# Minibinder design against an Oxalobacteraceae phage tail protein

Target, a phage tail protein from Oxalobacteraceae: MTQKYKVKVSNTVLVPVQGTLADSDGQAQPFKIVLVCERLAAKQLRTAFNTLNVVDIPQFLTPLIKGWREQDLVLEQDGTPAEFCSEALEALFNIAGIPQLVFNTYNAESAAKAKN

Starting binder: SAEEEERRREIRKALEFFRGLLEAGYDEQEILEIIAEYLTKNGLIPMDIEDVRRRAEEDAEGARRWILEKVEEALRKVS

Backbone model:
């Protein structure tokens, strides 16, 4: 069956997360991460109530994050940025403050209506 | 009891999560219904789901702010 029309609705959002973290000397170092995410739909929220502990931000966000561009917090041993994978994402979420910052930024982007 | 204290803490965390969604601007009818169902099911704020649907259909942004007020009221009850 051939679809005659396609509704132009993007289910993907780019989530630019940025801020600063203190290095070992206490100096604020800037960072920026661009996450490739799915928009939150009611079905995904209801699934979180039935399957996952909704109060656990990393478990809520993980299935919504499909990749990243420009990630500089999780590094390989040689200092290069880690490629996106489940283990690297887990490492990212183990950085204090990062899960909450991603959550706030994701929701601001995901809740946004179409722009003019 | 320890069980009651843990349940109260879990409810507070869920309410804070919902407050975050509502503050971000989510106003889809079904999302608002999910939050209202949580408030009713846990004995926090009795909500009529048909009223939620009606308000969301008439004024999604207004319904969002109204549900946000209910979540904040529930947070005060479990504090």
């Amino acid at each position: 069956m051939t679809q005659k029309y396609k509704v132009k609705v993007s289910n993907t959002v780019l989530v630019p997360v940025q801020g600063t973290l203190a290095d070992s000397d206490g100096q604020a170092q800037p960072f920026k991460i661009v996450l490739v995410c799915e928009r939150l739909a009611a079905k995904q929220l209801r699934t979180a109530f039935n399957t996952l502990n909704v109060v656990d931000i990393p478990q809520f966000l993980t299935p919504l994050i499909k990749g990243w561009r420009e990630q500089d917090l999780v590094l390989e041993q040689d200092g290069t940025p880690a490629e996106f994978c489940s283990e690297a994402l887990e490492a990212l979420f183990n950085i204090a403050g990062i899960p909450q910052l991603v959550f706030n930024t994701y929701n601001a982007e995901s809740a946004a209506k179409a722009k003019n | 009891s320890a069980e009651e204290e843990e349940r109260r803490r879990e409810i507070r965390k869920a309410l804070e999560f919902f407050r975050g969604l509502l503050e971000a601007g989510y106003d889809e009818q079904e999302i608002l219904e999910i939050i209202a169902e949580y408030l009713t099911k846990n004995g926090l704020i009795p909500m009529d789901i048909e009223d939620v649907r009606r308000r969301a259909e008439e004024d999604a942004e207004g319904a969002r702010r109204w549900i946000l007020e209910k979540v904040e009221e529930a947070l005060r009850k479990v504090s």

All structures and effects described here are computed predictions, not measurements.

## 1. F17M+E30D+I34L

Computed binding drops sharply, and the complex has no reliable pose. In the starting binder, F17 on helix 1 packs against target L45, V54, F60 and F103. On helix 2, E30 touches target A42, while I34 meets target A42, L45 and R46. The substitutions may disturb this largely hydrophobic fit, but their effects cannot be separated.

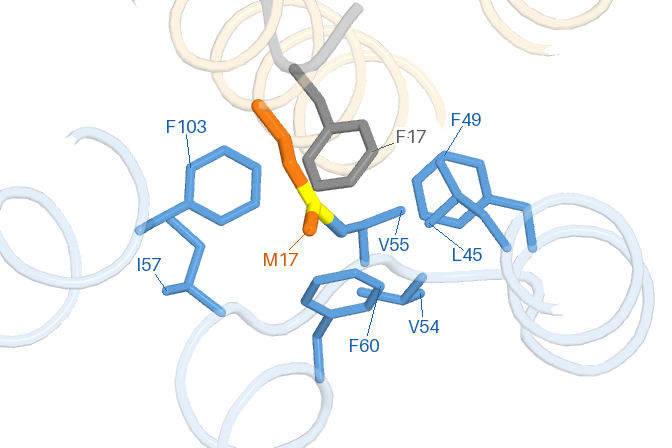
F17M near target L45, V54, F60 and F103, with the old side chain gray, the new one orange and target residues blue. In every panel, a dashed line is a polar contact in that particular model; the text follows the consensus of the predictions, so the two can differ.

## 2. E37I

This variant is predicted to bind far more weakly. Binder E37, on helix 2, forms a salt bridge with target R46. Isoleucine cannot pair with that charge, which may be why no dependable pose emerges.

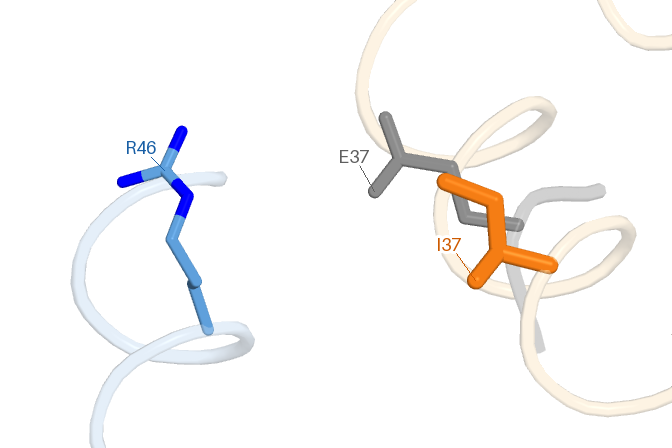
E37I beside target R46.

## 3. L21M+D27S+I34L

The design ranks much worse, and its placement is uncertain. In the baseline, L21 on helix 1 contacts target L45 and F103, and loop residue D27 pairs with target K113. Serine gives up that charge while the other substitutions reshape two hydrophobic contacts, so any of the three could be responsible.

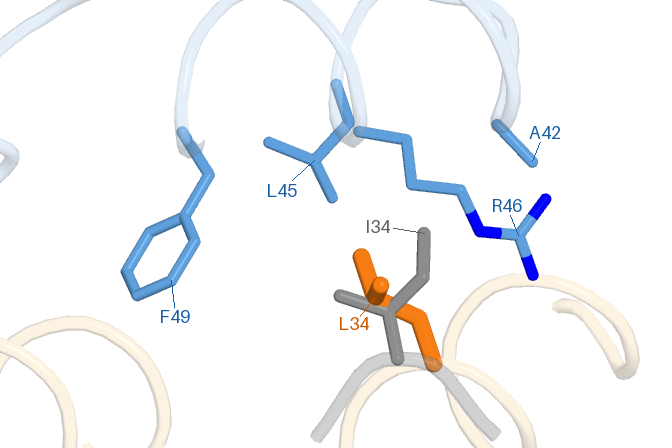
I34L among target A42, L45, R46 and F49.

## 4. I31F

Computed binding falls steeply, leaving no trustworthy pose. Binder I31, on helix 2, lies against target A42 and L45. Phenylalanine is also hydrophobic, so the likely problem is fitting a larger, rigid ring so close to the target helix.

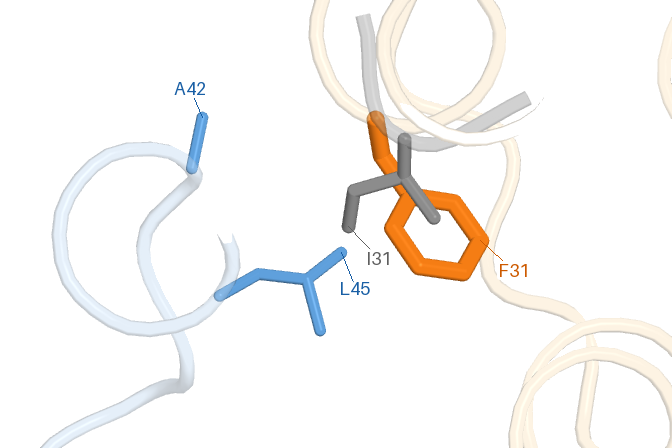
I31F next to target A42 and L45.

## 5. K13R+L21E+I34V

Much weaker binding is predicted, again without a settled pose. Arginine keeps the charge of binder K13, which touches target V55 from helix 1, and valine shortens binder residue 34. L21E is a plausible culprit because it puts a charge where leucine meets target L45 and F103, but this step does not isolate it.

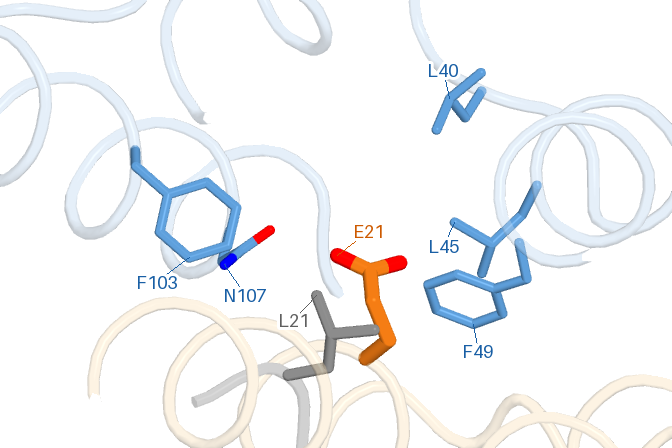
L21E with target L40, L45, F49 and F103.

## 6. E37L

The variant ranks far below the baseline and cannot be placed reliably. Like isoleucine, leucine offers target R46 no salt bridge. Leucine suits helices well, so lost charge seems a better explanation than a destabilized binder helix.

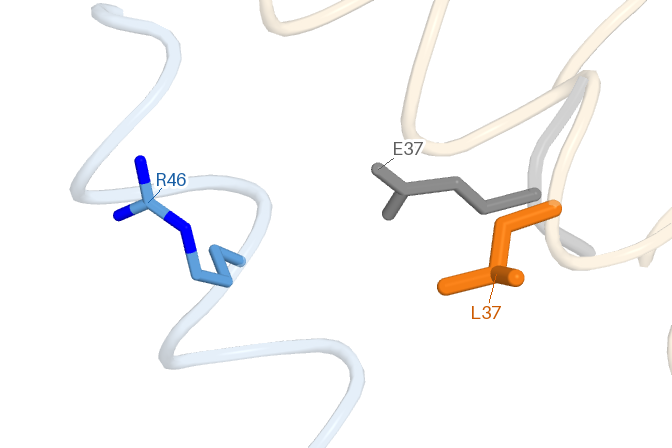
E37L beside target R46.

## 7. K13E+Y26F+I34L

Computed binding goes down a long way. Binder E13 only grazes target V55, and L34 keeps target L45 and R46 but loses A42. In the binder loop, F26 retains the tyrosine's packing against target L40, N107, S110 and A111, without its hydrogen bonds to N107 and S110. No single loss can be blamed. I34L recurs from steps 1 and 3, but always alongside other substitutions.

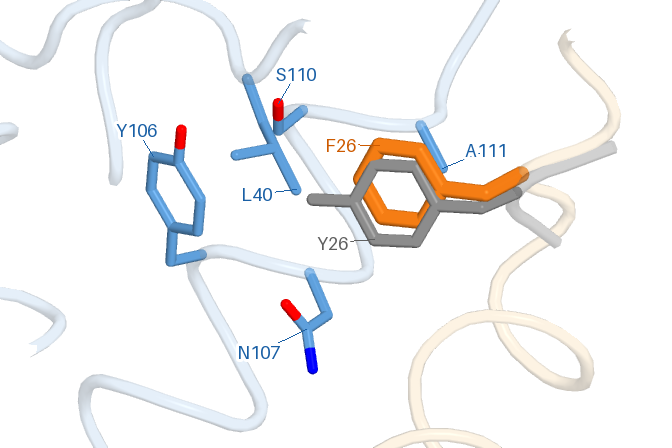
Y26F among target L40, N107, S110 and A111.

## 8. E37R

The binder is predicted to bind much more weakly and has no clear pose. Arginine turns an attraction to target R46 into a likely repulsion. Together with steps 2 and 6, this suggests that the starting design depends on a negative charge here.

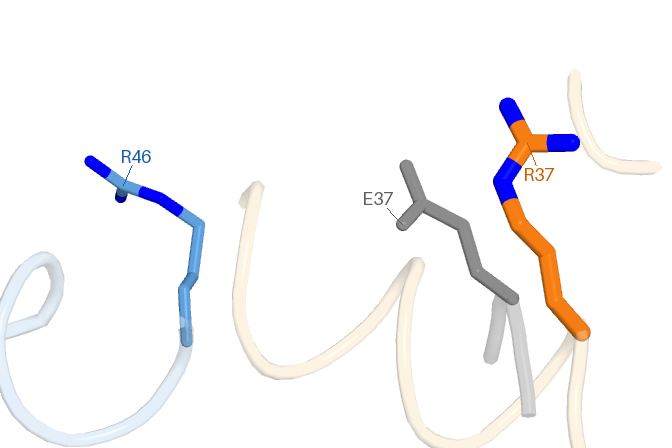
E37R beside target R46.

## 9. Y26W

This substitution ranks far worse. Binder W26 still packs on target L40, S110 and A111, but the tyrosine's hydrogen bonds give way to one with the backbone of target N107. Binder D27 also switches its salt bridge from target K113 to K115. The larger ring may be pushing the loop out of position.

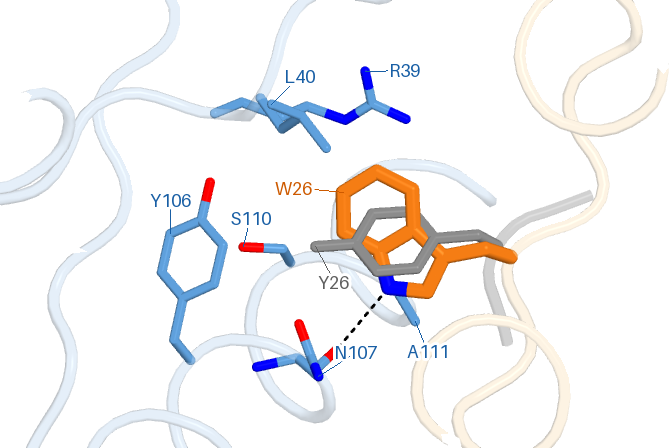
Y26W among target L40, N107, S110 and A111.

## 10. F18L+L21I+Y26F

Computed binding goes up sharply, and this design becomes the baseline. On binder helix 1, L18 keeps the phenylalanine's contact with target F49, while I21 keeps target F103 but leaves L45. Binder F26 packs as the tyrosine did, minus the hydrogen bonds. Elsewhere, binder Y38 gains target V55, and binder F17 and I31 lose target L45.

The contacts do not explain so large a gain. The reshaped face of helix 1 may seat better, but no substitution can be credited individually.

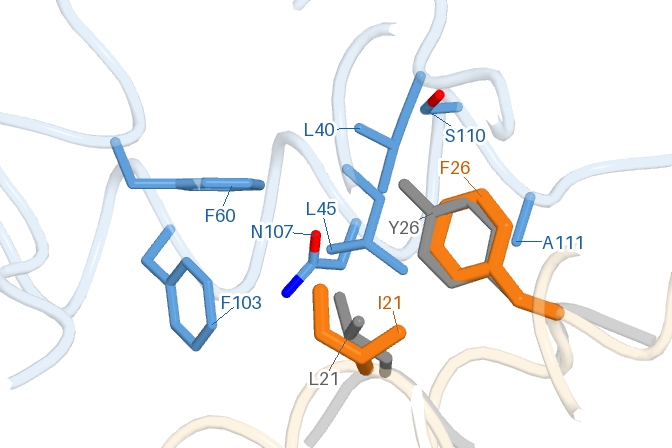
Y26F and L21I with target L40, L45, F103, N107, S110 and A111.

## 11. E10Y+I21N+F26L

The variant ranks much worse than the new baseline, with no credible pose. Binder E10, on helix 1, touches target V54 before becoming a bulky aromatic. Asparagine brings a polar group to the contact with target F103, and leucine removes the loop's ring. Each could contribute to the loss.

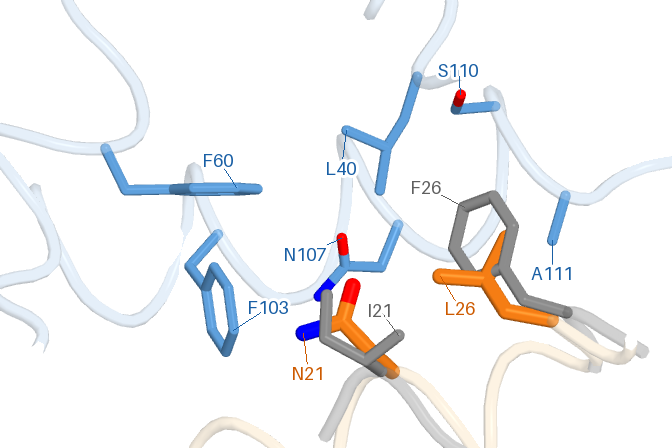
F26L and I21N, laid onto the baseline pose, near target L40, F103, N107 and A111.

## 12. F26Y

Computed binding is essentially unchanged, and the baseline keeps F26. Tyrosine restores the hydrogen bonds to target N107 and S110 with the same packing, while binder E10 loses target V54. The hydroxyl appears to add little, perhaps because its bonds only replace bonds to water. The gain in step 10 therefore probably comes from F18L, L21I or both.

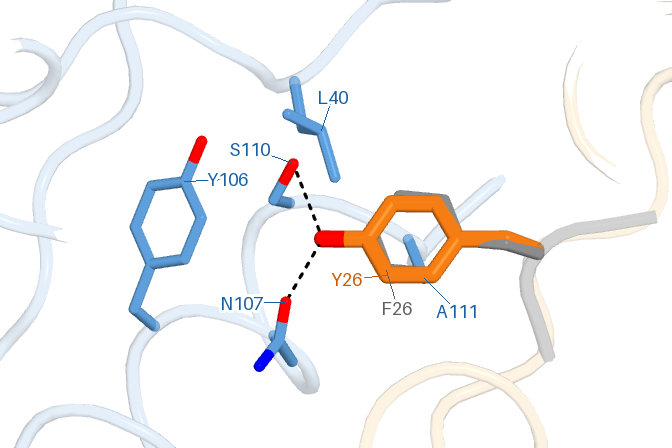
F26Y among target L40, N107, S110 and A111.

## 13. F26V

This design is predicted to bind more weakly. Valine reaches target L40 and A111 but no longer N107 or S110. With tyrosine tolerated and tryptophan ranking poorly in the starting design, the site seems to suit a single aromatic ring.

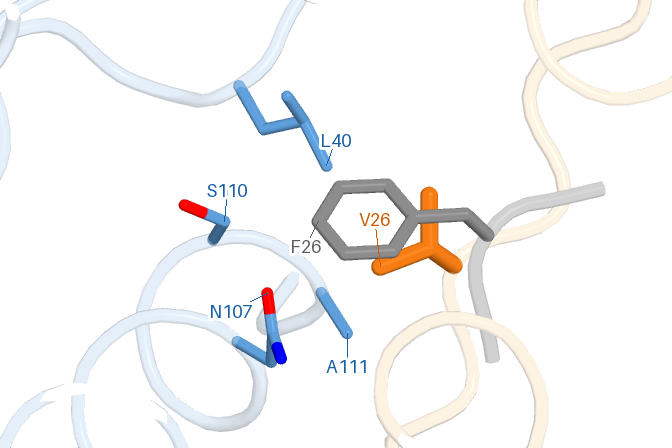
F26V with target L40, N107, S110 and A111.

## 14. F17I

Tighter binding is predicted, and I17 joins the baseline. At this stage binder F17 contacts target F49, V55, F60 and F103. Isoleucine keeps the three aromatic partners and trades target V55 for D56 and I57.

Binder I21 gains target L40, binder I31 regains target L45, and binder E10 moves from target V54 to V55. Binder I34 and Y38 lose target F49 and V55, respectively. The compact, branched side chain may let the helices settle more snugly against the target.

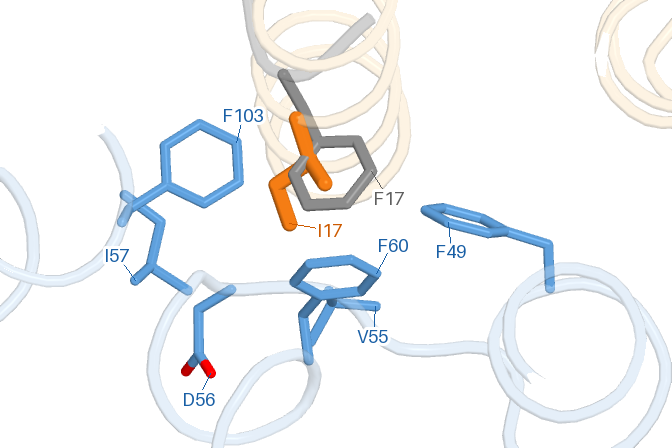
F17I among target F49, D56, I57, F60 and F103.

## 15. I21E

Computed binding goes down steeply. Glutamate keeps the isoleucine's contacts with target L40 and F60 and adds F103, but burying a charge among these hydrophobic residues is probably costly. Binder E10 also loses target V55, and binder D27 loses its salt bridge to target K113. The result supports the suspicion about L21E in step 5.

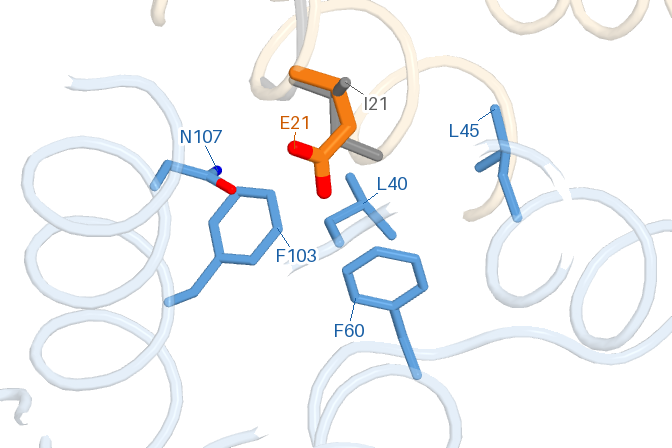
I21E against target L40, F60 and F103.

## 16. I17N+A24N+Y38M

The design ranks far worse, and its pose shifts. Binder N17 retains only target F103 from the isoleucine's hydrophobic pocket. On helix 1, binder N24 adds target A108 to the alanine's contact with N107, and on helix 2, M38 stays on target F49. Binder I35 picks up target L45, but binder I21 loses target L40 and the salt bridge from binder D27 breaks. A polar residue at 17 is the likeliest cause, though it is not tested alone.

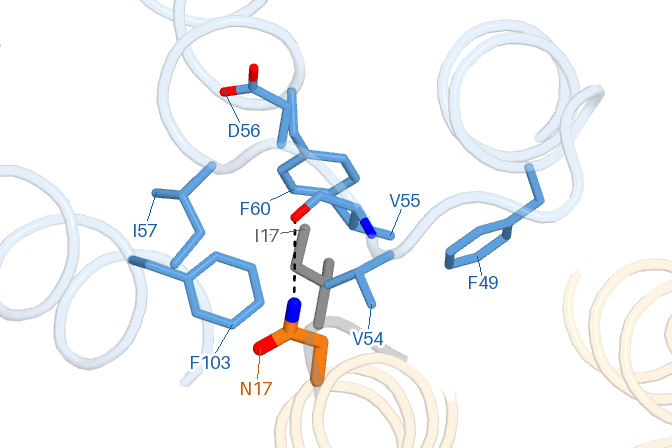
I17N with target F49, D56, I57, F60 and F103.

## What the predictions favor

The best design comes from step 14 and carries F17I+F18L+L21I+Y26F. It ranks far better than the start, with a confidently predicted interface.

Final binder: SAEEEERRREIRKALEILRGILEAGFDEQEILEIIAEYLTKNGLIPMDIEDVRRRAEEDAEGARRWILEKVEEALRKVS

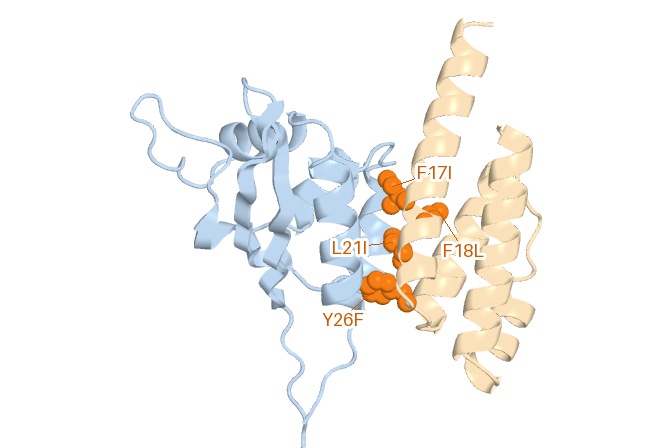
The final complex, with the target pale blue, the binder pale orange and side chains that differ from the start as orange spheres.

The predictions favor medium-sized aliphatic side chains on binder helix 1. I17 sits among target F49, I57, F60 and F103, L18 covers target F49, and I21 meets target L40 and F60. Of these, only I17 shows its benefit as a single substitution. In the loop, binder position 26 suits phenylalanine or tyrosine against target L40, N107, S110 and A111, with the hydroxyl optional. On helix 2, binder I31 and I34 cover target A42 and L45, and Y38 adds to the packing on target F49.

Polar contacts accompany this core: binder D27 pairs with target K113, and binder K41 hydrogen-bonds to target N50. Binder E37 is worth keeping because every replacement tried in the starting design ranks far worse, although its salt bridge to target R46 is not among the final contacts.

In the binder, the predictions argue against glutamate at 21, phenylalanine at 31, and tryptophan or valine at 26. Asparagine at 17 or 21 and replacements for I34 also look unfavorable, but that evidence comes only from combined substitutions.